# Design review: a minibinder for the acetolactate synthase small subunit

Target, bacterial acetolactate synthase small subunit: MTTTAPMKRRAILAFMLDRPGVLNKIAMLIRRKMYNVETLTVCKTTQPGTSRMTITLREDSDDKMRQVIKQIEKSTEVISARELDMNESFWREVAIVKLEADEGRLETLKRTYPFETLDSQGNGCFIVQVTGTSQLIDDFLKDAGSDSIIDVARSGFTAMEK

Starting binder, 91 residues: LDFLFLRFSDASIIMPFFFYNEETGDSLSVEIIYDKKTGILTININDNGEEETIEIQYDADSGDEDENDMRILEVFFAIMDEAEEYFEAQQ

Structure prediction before any mutation:
Amino acid sequence: MTTTAPMKRRAILAFMLDRPGVLNKIAMLIRRKMYNVETLTVCKTTQPGTSRMTITLREDSDDKMRQVIKQIEKSTEVISARELDMNESFWREVAIVKLEADEGRLETLKRTYPFETLDSQGNGCFIVQVTGTSQLIDDFLKDAGSDSIIDVARSGFTAMEK
Amino acid sequence: LDFLFLRFSDASIIMPFFFYNEETGDSLSVEIIYDKKTGILTININDNGEEETIEIQYDADSGDEDENDMRILEVFFAIMDEAEEYFEAQQ
Repeated sequence: MTTTAPMKRRAILAFMLDRPGVLNKIAMLIRRKMYNVETLTVCKTTQPGTSRMTITLREDSDDKMRQVIKQIEKSTEVISARELDMNESFWREVAIVKLEADEGRLETLKRTYPFETLDSQGNGCFIVQVTGTSQLIDDFLKDAGSDSIIDVARSGFTAMEK
Repeated sequence: LDFLFLRFSDASIIMPFFFYNEETGDSLSVEIIYDKKTGILTININDNGEEETIEIQYDADSGDEDENDMRILEVFFAIMDEAEEYFEAQQ
């Protein structure tokens, strides 16, 4: 029997100017260097004309992490980039899910998953908000079942350091 | 661009993003999905509540998985650029 532990999940936080092609350039850089990138999330900051980017990847080597960050910093549109401490950060994604279920099934899901009912249409159709890790949301959708899911909207993964 | 999320996996690459005008309330939400098993690229669009789905067969295979992902990303960002131009033209 062979088991292989995945490399450590790590995260990079970058701040950059909102200019055409910046996101494309950075996403291509990371993928071209063949880093095990998992996700990339971008949103606006409180400073007009700037964006916040969170990149997650699998990498055990501190030297490779420093090289990736240095390469990101070389872009003139990048204000700053550094590694986030995953143990000192909060990670969240939000999903809004429209689903069809009876009360028993919904009760069972609620015992396992923290979700908020946003709307109840009285005919077994519900709109719920699920907030948590991407894995928690994936598990919720799987347990709810494709037969019950009418529609899903996901915000993507974001993070904040303590 | 107000938000973008990009996820890579062995099965797919997914990129939801949206544009929003705070003054008018206009919004454009787009989700691009490439299924690596089927080769189907799906574009889910929500334009101010009006939904549309476009499916395209796209052969990204180059014999190199990393190059395949690069080809897929080029298409993803080309679509995002078109969506941005469309949204801005309506303003």

The site had two parts. The binder's first strand paired with target Glu38, Leu40 and Val42 through backbone hydrogen bonds, its side chains reaching toward target Ser155 and Gly156. The binder's helix lay against the target helix bearing Leu23, Asn24, Ala27, Met28, Arg31 and Arg32.

All structures here were generated by a model, and all binding effects were predicted from them, not measured. Each design was built on and compared with the reference, the best binder up to that point. Changes always refer to binder residues.

## Design 1: p.Leu4Met/p.Leu6Ile

As a result of p.Leu4Met/p.Leu6Ile, predicted affinity was gained, and this design became the reference. Both first-strand positions kept their backbone bonds, to target Val42 and Leu40 respectively. Met4 rested against target Leu23, whereas Leu4 had met Val42. Nearby, binder Phe5 traded target Thr39 for Arg154, Arg7 bonded to the target Ser155 backbone, and Phe8 gained contact with target Glu38. Flexible methionine and strand-favoring isoleucine may have seated the strand better, though their contributions could not be separated.

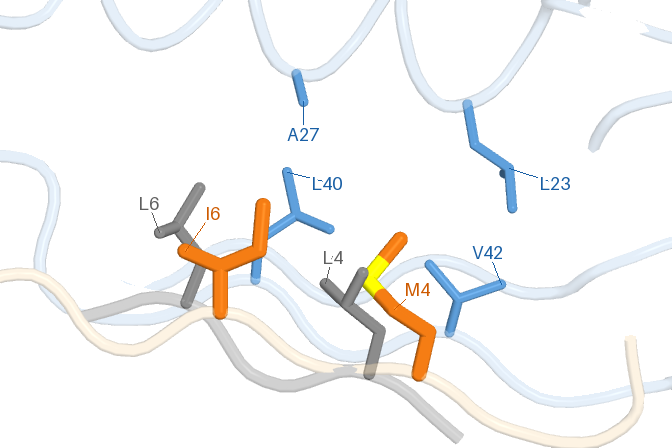
The p.Leu4Met/p.Leu6Ile changes near target Leu23, Ala27, Leu40 and Val42, with old side chains in gray, new ones in orange and target residues in blue. Dashes in these pictures mark polar contacts in a single prediction; the text goes by what most predictions agree on, which may be fewer bonds.

## Design 2: p.Met4Phe/p.Met70Leu

The p.Met4Phe/p.Met70Leu mutant looked like a step backward in the predictions and was dropped. Phe4 touched target Leu23 and Val42, while Leu70, in the helix, kept methionine's contacts with target Met28, Arg31 and Arg32. Binder Phe77, however, lost target Leu23. A rigid ring at position 4 may have crowded it out.

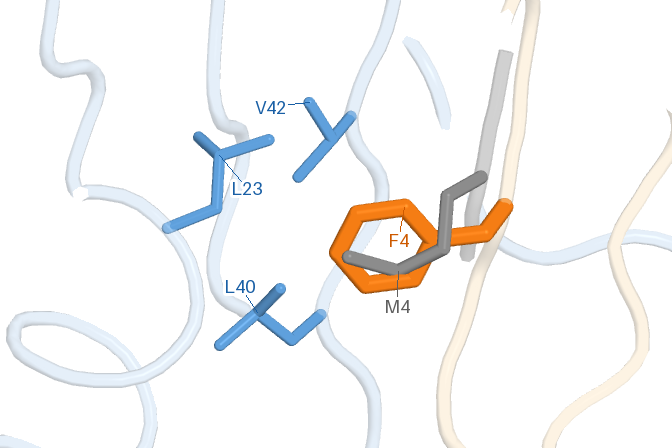
The p.Met4Phe change beside target Leu23, Leu40 and Val42.

## Design 3: p.Phe5Val/p.Met70Leu

When p.Phe5Val/p.Met70Leu was introduced, modelled binding improved, and both changes entered the reference. Val5 kept target Thr41, Ser155 and Gly156 but gave up Arg154. Leu70 kept target Met28 and Arg31 but gave up Arg32. These lost contacts did not explain the gain, although valine's preference for strands may have helped. Since Leu70 appeared in both designs, Phe4 became the likelier culprit in design 2.

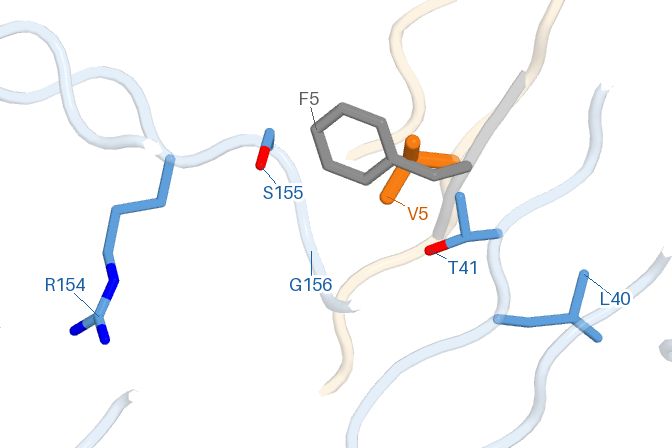
The p.Phe5Val change near target Thr41, Arg154, Ser155 and Gly156.

## Design 4: p.Phe3Tyr/p.Glu31Arg/p.Asp66Val

With p.Phe3Tyr/p.Glu31Arg/p.Asp66Val included, the binder was expected to outbind the reference, and it took that place. Phe3 had by then only grazed target Val42 and Cys43. Tyr3 lay against target Thr41 and Ser155 and hydrogen-bonded to the latter's backbone. On the binder's third strand, Glu31 had made no lasting contact, but arginine formed a salt bridge with target Asp151 and a hydrogen bond to the target Val152 backbone. Val66, in the helix, surrendered aspartate's salt bridge with target Arg31 and only brushed the surface. The new polar bonds plausibly outweighed that loss.

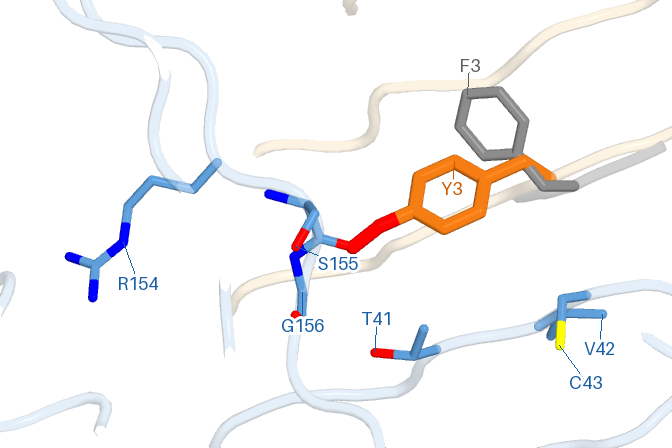
The p.Phe3Tyr change near target Thr41, Val42, Cys43 and Ser155.

## Design 5: p.Tyr3Phe/p.Asp69Ile

Predicted binding placed p.Tyr3Phe/p.Asp69Ile far below the reference, which stayed as it was. Phe3 still met target Thr41 and Ser155, but without a hydroxyl it lost the hydrogen bond. Asp69, in the helix, had leaned on target Arg31 and formed a salt bridge with it; Ile69 made no stable contact. Binder Leu73 also lost target Met28. Either missing polar bond could have contributed.

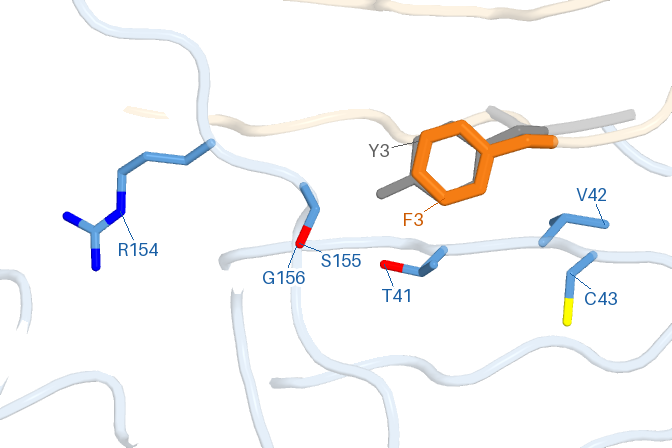
The p.Tyr3Phe change near target Thr41, Ser155 and Gly156.

## Design 6: p.Met4Asn/p.Arg31Leu

Much predicted affinity was lost with p.Met4Asn/p.Arg31Leu, and the pair was discarded. The binder could not be placed reliably, so the explanation rested on chemistry alone. Asparagine offered a short, polar side chain to target Leu23 and Val42, the hydrophobic partners of Met4. Leucine could not reproduce arginine's bonds to target Asp151 and Val152.

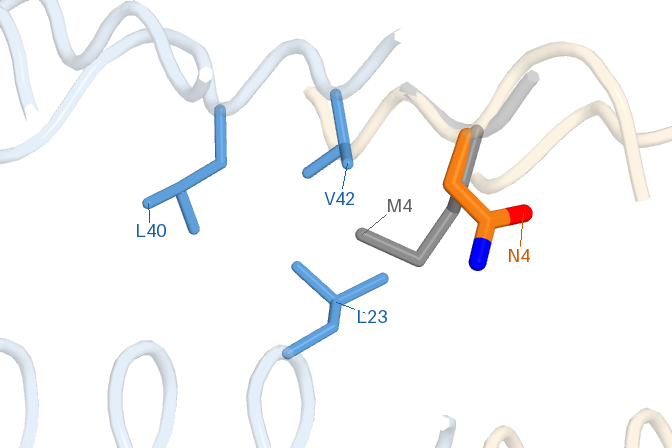
The p.Met4Asn change with target Leu23, Leu40 and Val42.

## Design 7: p.Ile6Tyr/p.Arg31Lys/p.Leu73Val

The p.Ile6Tyr/p.Arg31Lys/p.Leu73Val mutant looked like a large step backward in the modelling and was not kept. Its position on the target was again uncertain. Tyrosine may have been too bulky where Ile6 paired with target Leu40, and valine too short to replace Leu73 against target Met28 and Arg31. Lysine preserved the charge at binder position 31 but lacked arginine's forked hydrogen-bonding group. No single change could be blamed.

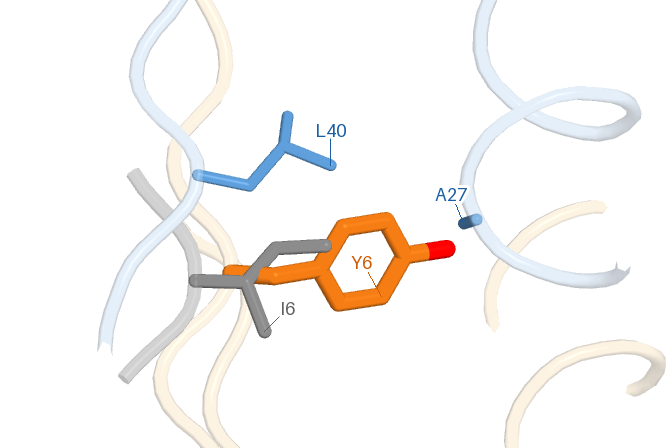
The p.Ile6Tyr change beside target Ala27 and Leu40.

## Design 8: p.Pro16Ala/p.Leu73Asn

Once p.Pro16Ala/p.Leu73Asn was introduced, computed binding declined steeply, leaving the reference in place. Pro16, on the second strand, had only skimmed target Arg154, and alanine lost that touch. Asn73 kept target Met28 but lost Arg31. A polar amide probably made a poor substitute for leucine between the helices, though removing proline could also have altered the binder's sheet.

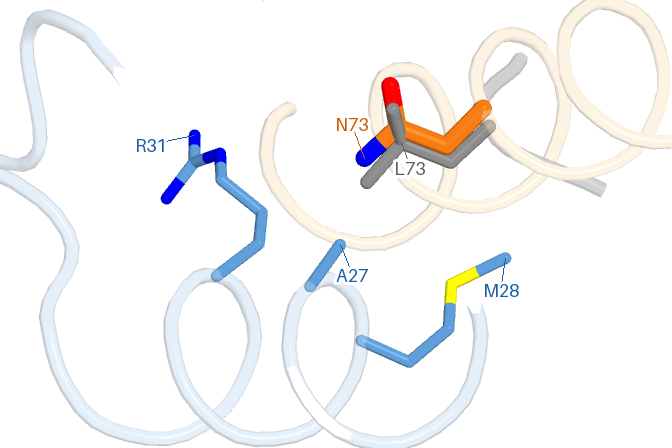
The p.Leu73Asn change facing target Ala27, Met28 and Arg31.

## Design 9: p.Glu65Leu/p.Leu70Phe

Carrying p.Glu65Leu/p.Leu70Phe, the binder was predicted to underperform the reference, so neither helix change was retained. Glu65 had hydrogen-bonded to target Tyr35, which leucine merely grazed. Phe70 stayed on target Met28 but exchanged Arg31 for Arg32. The added hydrophobic surface apparently did not repay the lost bond and shifted packing.

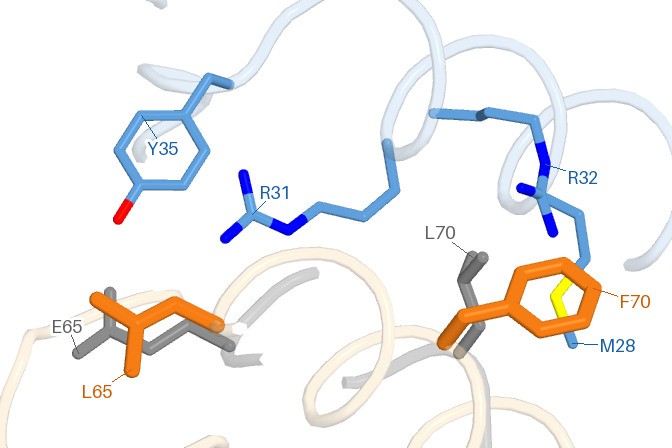
The p.Glu65Leu/p.Leu70Phe changes near target Met28, Arg31, Arg32 and Tyr35.

## Design 10: p.Arg31Glu/p.Val66Tyr/p.Phe77Met

The model ranked p.Arg31Glu/p.Val66Tyr/p.Phe77Met far below the reference, and it was set aside. Binder Glu31, now matching target Asp151 in charge, lost both of arginine's bonds. In the helix, Phe77 had covered target Leu23, Asn24 and Ala27, whereas methionine reached only Asn24. Tyr66 gained contact with target Arg31, seemingly too little to offset these losses.

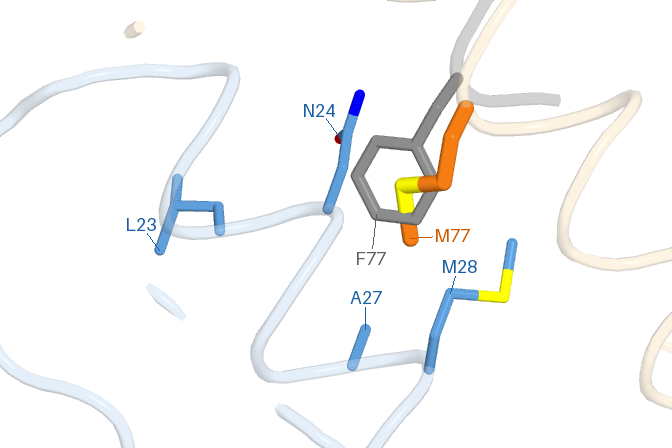
The p.Phe77Met change facing target Leu23, Asn24, Ala27 and Met28.

## Design 11: p.Phe8Tyr/p.Arg31His/p.Leu70Gln

As a result of p.Phe8Tyr/p.Arg31His/p.Leu70Gln, predicted affinity fell sharply, and the reference stood. Tyr8, on the first strand, preserved phenylalanine's contacts with target Arg31 and Val37 and its backbone bond to Glu38. Binder His31, shorter than arginine and mostly neutral, no longer engaged the target. Gln70 added a hydrogen bond to the target Met28 backbone but lost target Arg31. The missing Asp151 salt bridge was a plausible contributor.

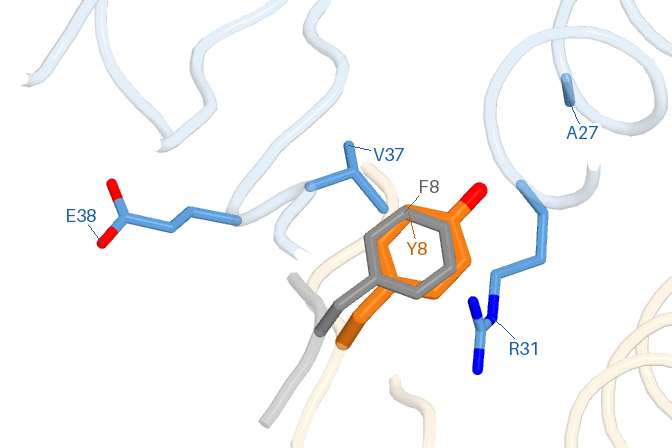
The p.Phe8Tyr change among target Ala27, Arg31, Val37 and Glu38.

## Design 12: p.Glu65Met/p.Leu70Ala

The p.Glu65Met/p.Leu70Ala mutant looked like a setback for predicted binding and went no further. Met65 lost the hydrogen bond to target Tyr35, and the small Ala70 reached target Met28 but not Arg31. Binder Val66 gained target Arg32, while Asp2 lost its packing against target Lys44. The shared losses at Tyr35 and Arg31 suggested a common cause with design 9.

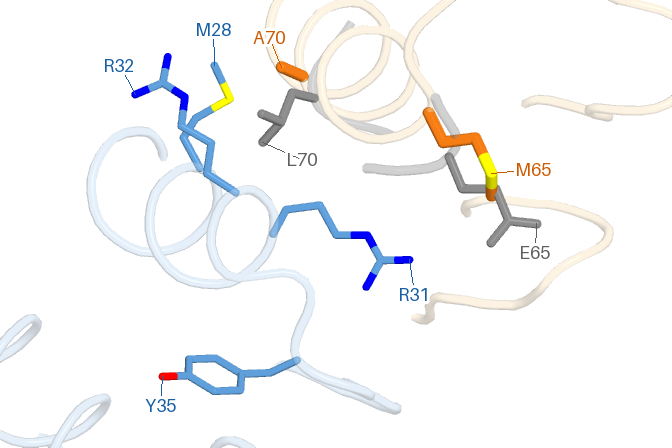
The p.Glu65Met/p.Leu70Ala changes near target Met28, Arg31, Arg32 and Tyr35.

## Design 13: p.Ile6Met/p.Phe8His

When p.Ile6Met/p.Phe8His entered the sequence, modelled binding dropped heavily, and the pair was rejected. Both positions kept their backbone bonds, and Met6 and binder Met4 gained packing against target Leu40. His8 hydrogen-bonded to the target Val37 backbone but lost phenylalanine's packing against that residue and target Arg31. The larger hydrophobic ring may have mattered more than the new contacts, though Met6 could also have been at fault.

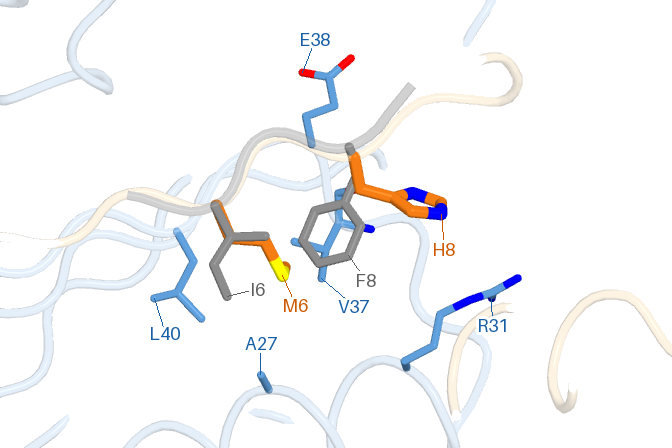
The p.Ile6Met/p.Phe8His changes near target Arg31, Val37, Glu38 and Leu40.

## Design 14: p.Leu1Phe/p.Phe8Tyr/p.Asp69Ala

With p.Leu1Phe/p.Phe8Tyr/p.Asp69Ala present, the binder was expected to trail the reference, which was retained. At the N-terminus, Phe1 settled against target Leu23 and Val42, where leucine had only lightly touched Leu23 and Lys44. Tyr8 again kept phenylalanine's contacts. Ala69 still met target Arg31 but could not form a salt bridge. That was the clearest loss, although a cost from burying the Tyr8 hydroxyl could not be excluded.

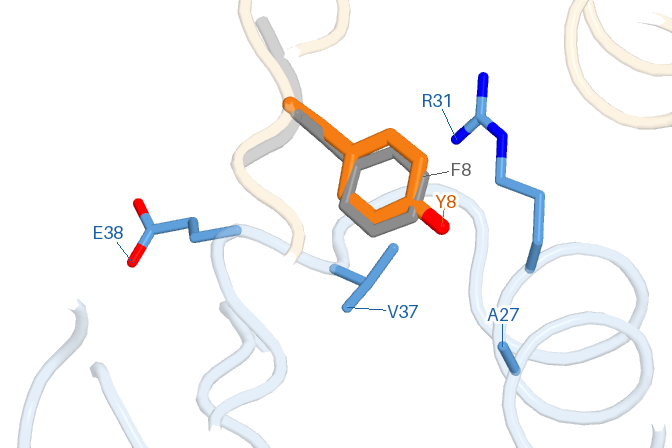
The p.Phe8Tyr change beside target Ala27, Arg31, Val37 and Glu38.

## Design 15: p.Ile6Lys/p.Leu73Tyr

Computed binding put p.Ile6Lys/p.Leu73Tyr far below the reference, and it was not adopted. No dependable binding arrangement emerged. Lysine may have brought an unpaired charge next to hydrophobic target Leu40, and tyrosine may have overfilled the space Leu73 occupied against target Met28 and Arg31.

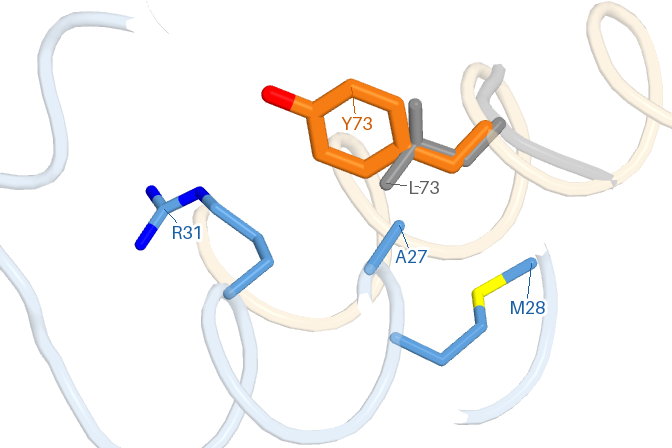
The p.Leu73Tyr change, overlaid on the earlier design's pose, with target Ala27, Met28 and Arg31.

## The final binder

Design 4 was the best overall, with a confidently modelled interface and far better predicted binding than the start. It carried p.Phe3Tyr/p.Leu4Met/p.Phe5Val/p.Leu6Ile/p.Glu31Arg/p.Asp66Val/p.Met70Leu.

Final sequence: LDYMVIRFSDASIIMPFFFYNEETGDSLSVRIIYDKKTGILTININDNGEEETIEIQYDADSGDEVENDLRILEVFFAIMDEAEEYFEAQQ

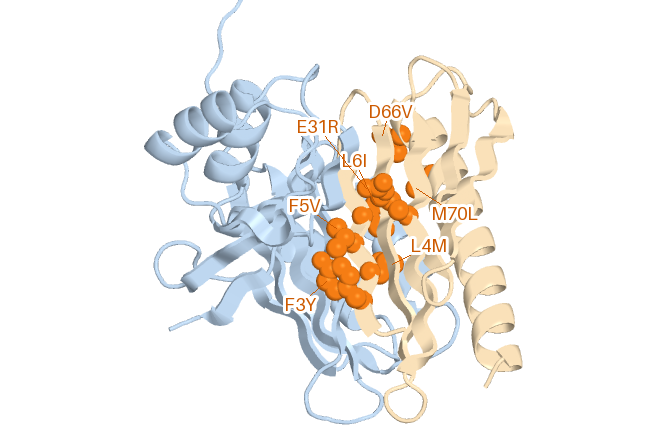
The whole final complex, with the target in pale blue, the binder in pale orange and side chains differing from the start as orange spheres.

## What the predictions favored

No change was tested alone, so these preferences were inferred from combinations.

The predictions favored a first strand paired with target Glu38, Leu40 and Val42. It fared best with a hydrogen-bonding tyrosine at position 3 for target Ser155, flexible methionine at 4 for target Leu23 and Val42, branched hydrophobic residues at 5 and 6, and phenylalanine at 8 against target Arg31 and Val37. On the helix, they favored leucines at 70 and 73 over target Met28 and Arg31, and phenylalanine at 77 over target Leu23, Asn24 and Ala27.

Charged residues completed the preferred interface: binder Arg31 for target Asp151 and Val152, binder Asp69 for target Arg31, and binder Glu65 for target Tyr35. Every design that replaced one of these had weaker predicted binding. The untested binder Asp2 and Arg7 formed salt bridges with target Lys44 and Glu93, although Arg7 also sat near the like-charged target Arg154.

The predictions argued against polar residues at binder positions 4, 6, 8, 70 and 73, and against aromatic rings at 4, 6, 70 and 73. New contacts elsewhere did not rescue designs that gave up the established salt bridges or hydrophobic packing of the best binder.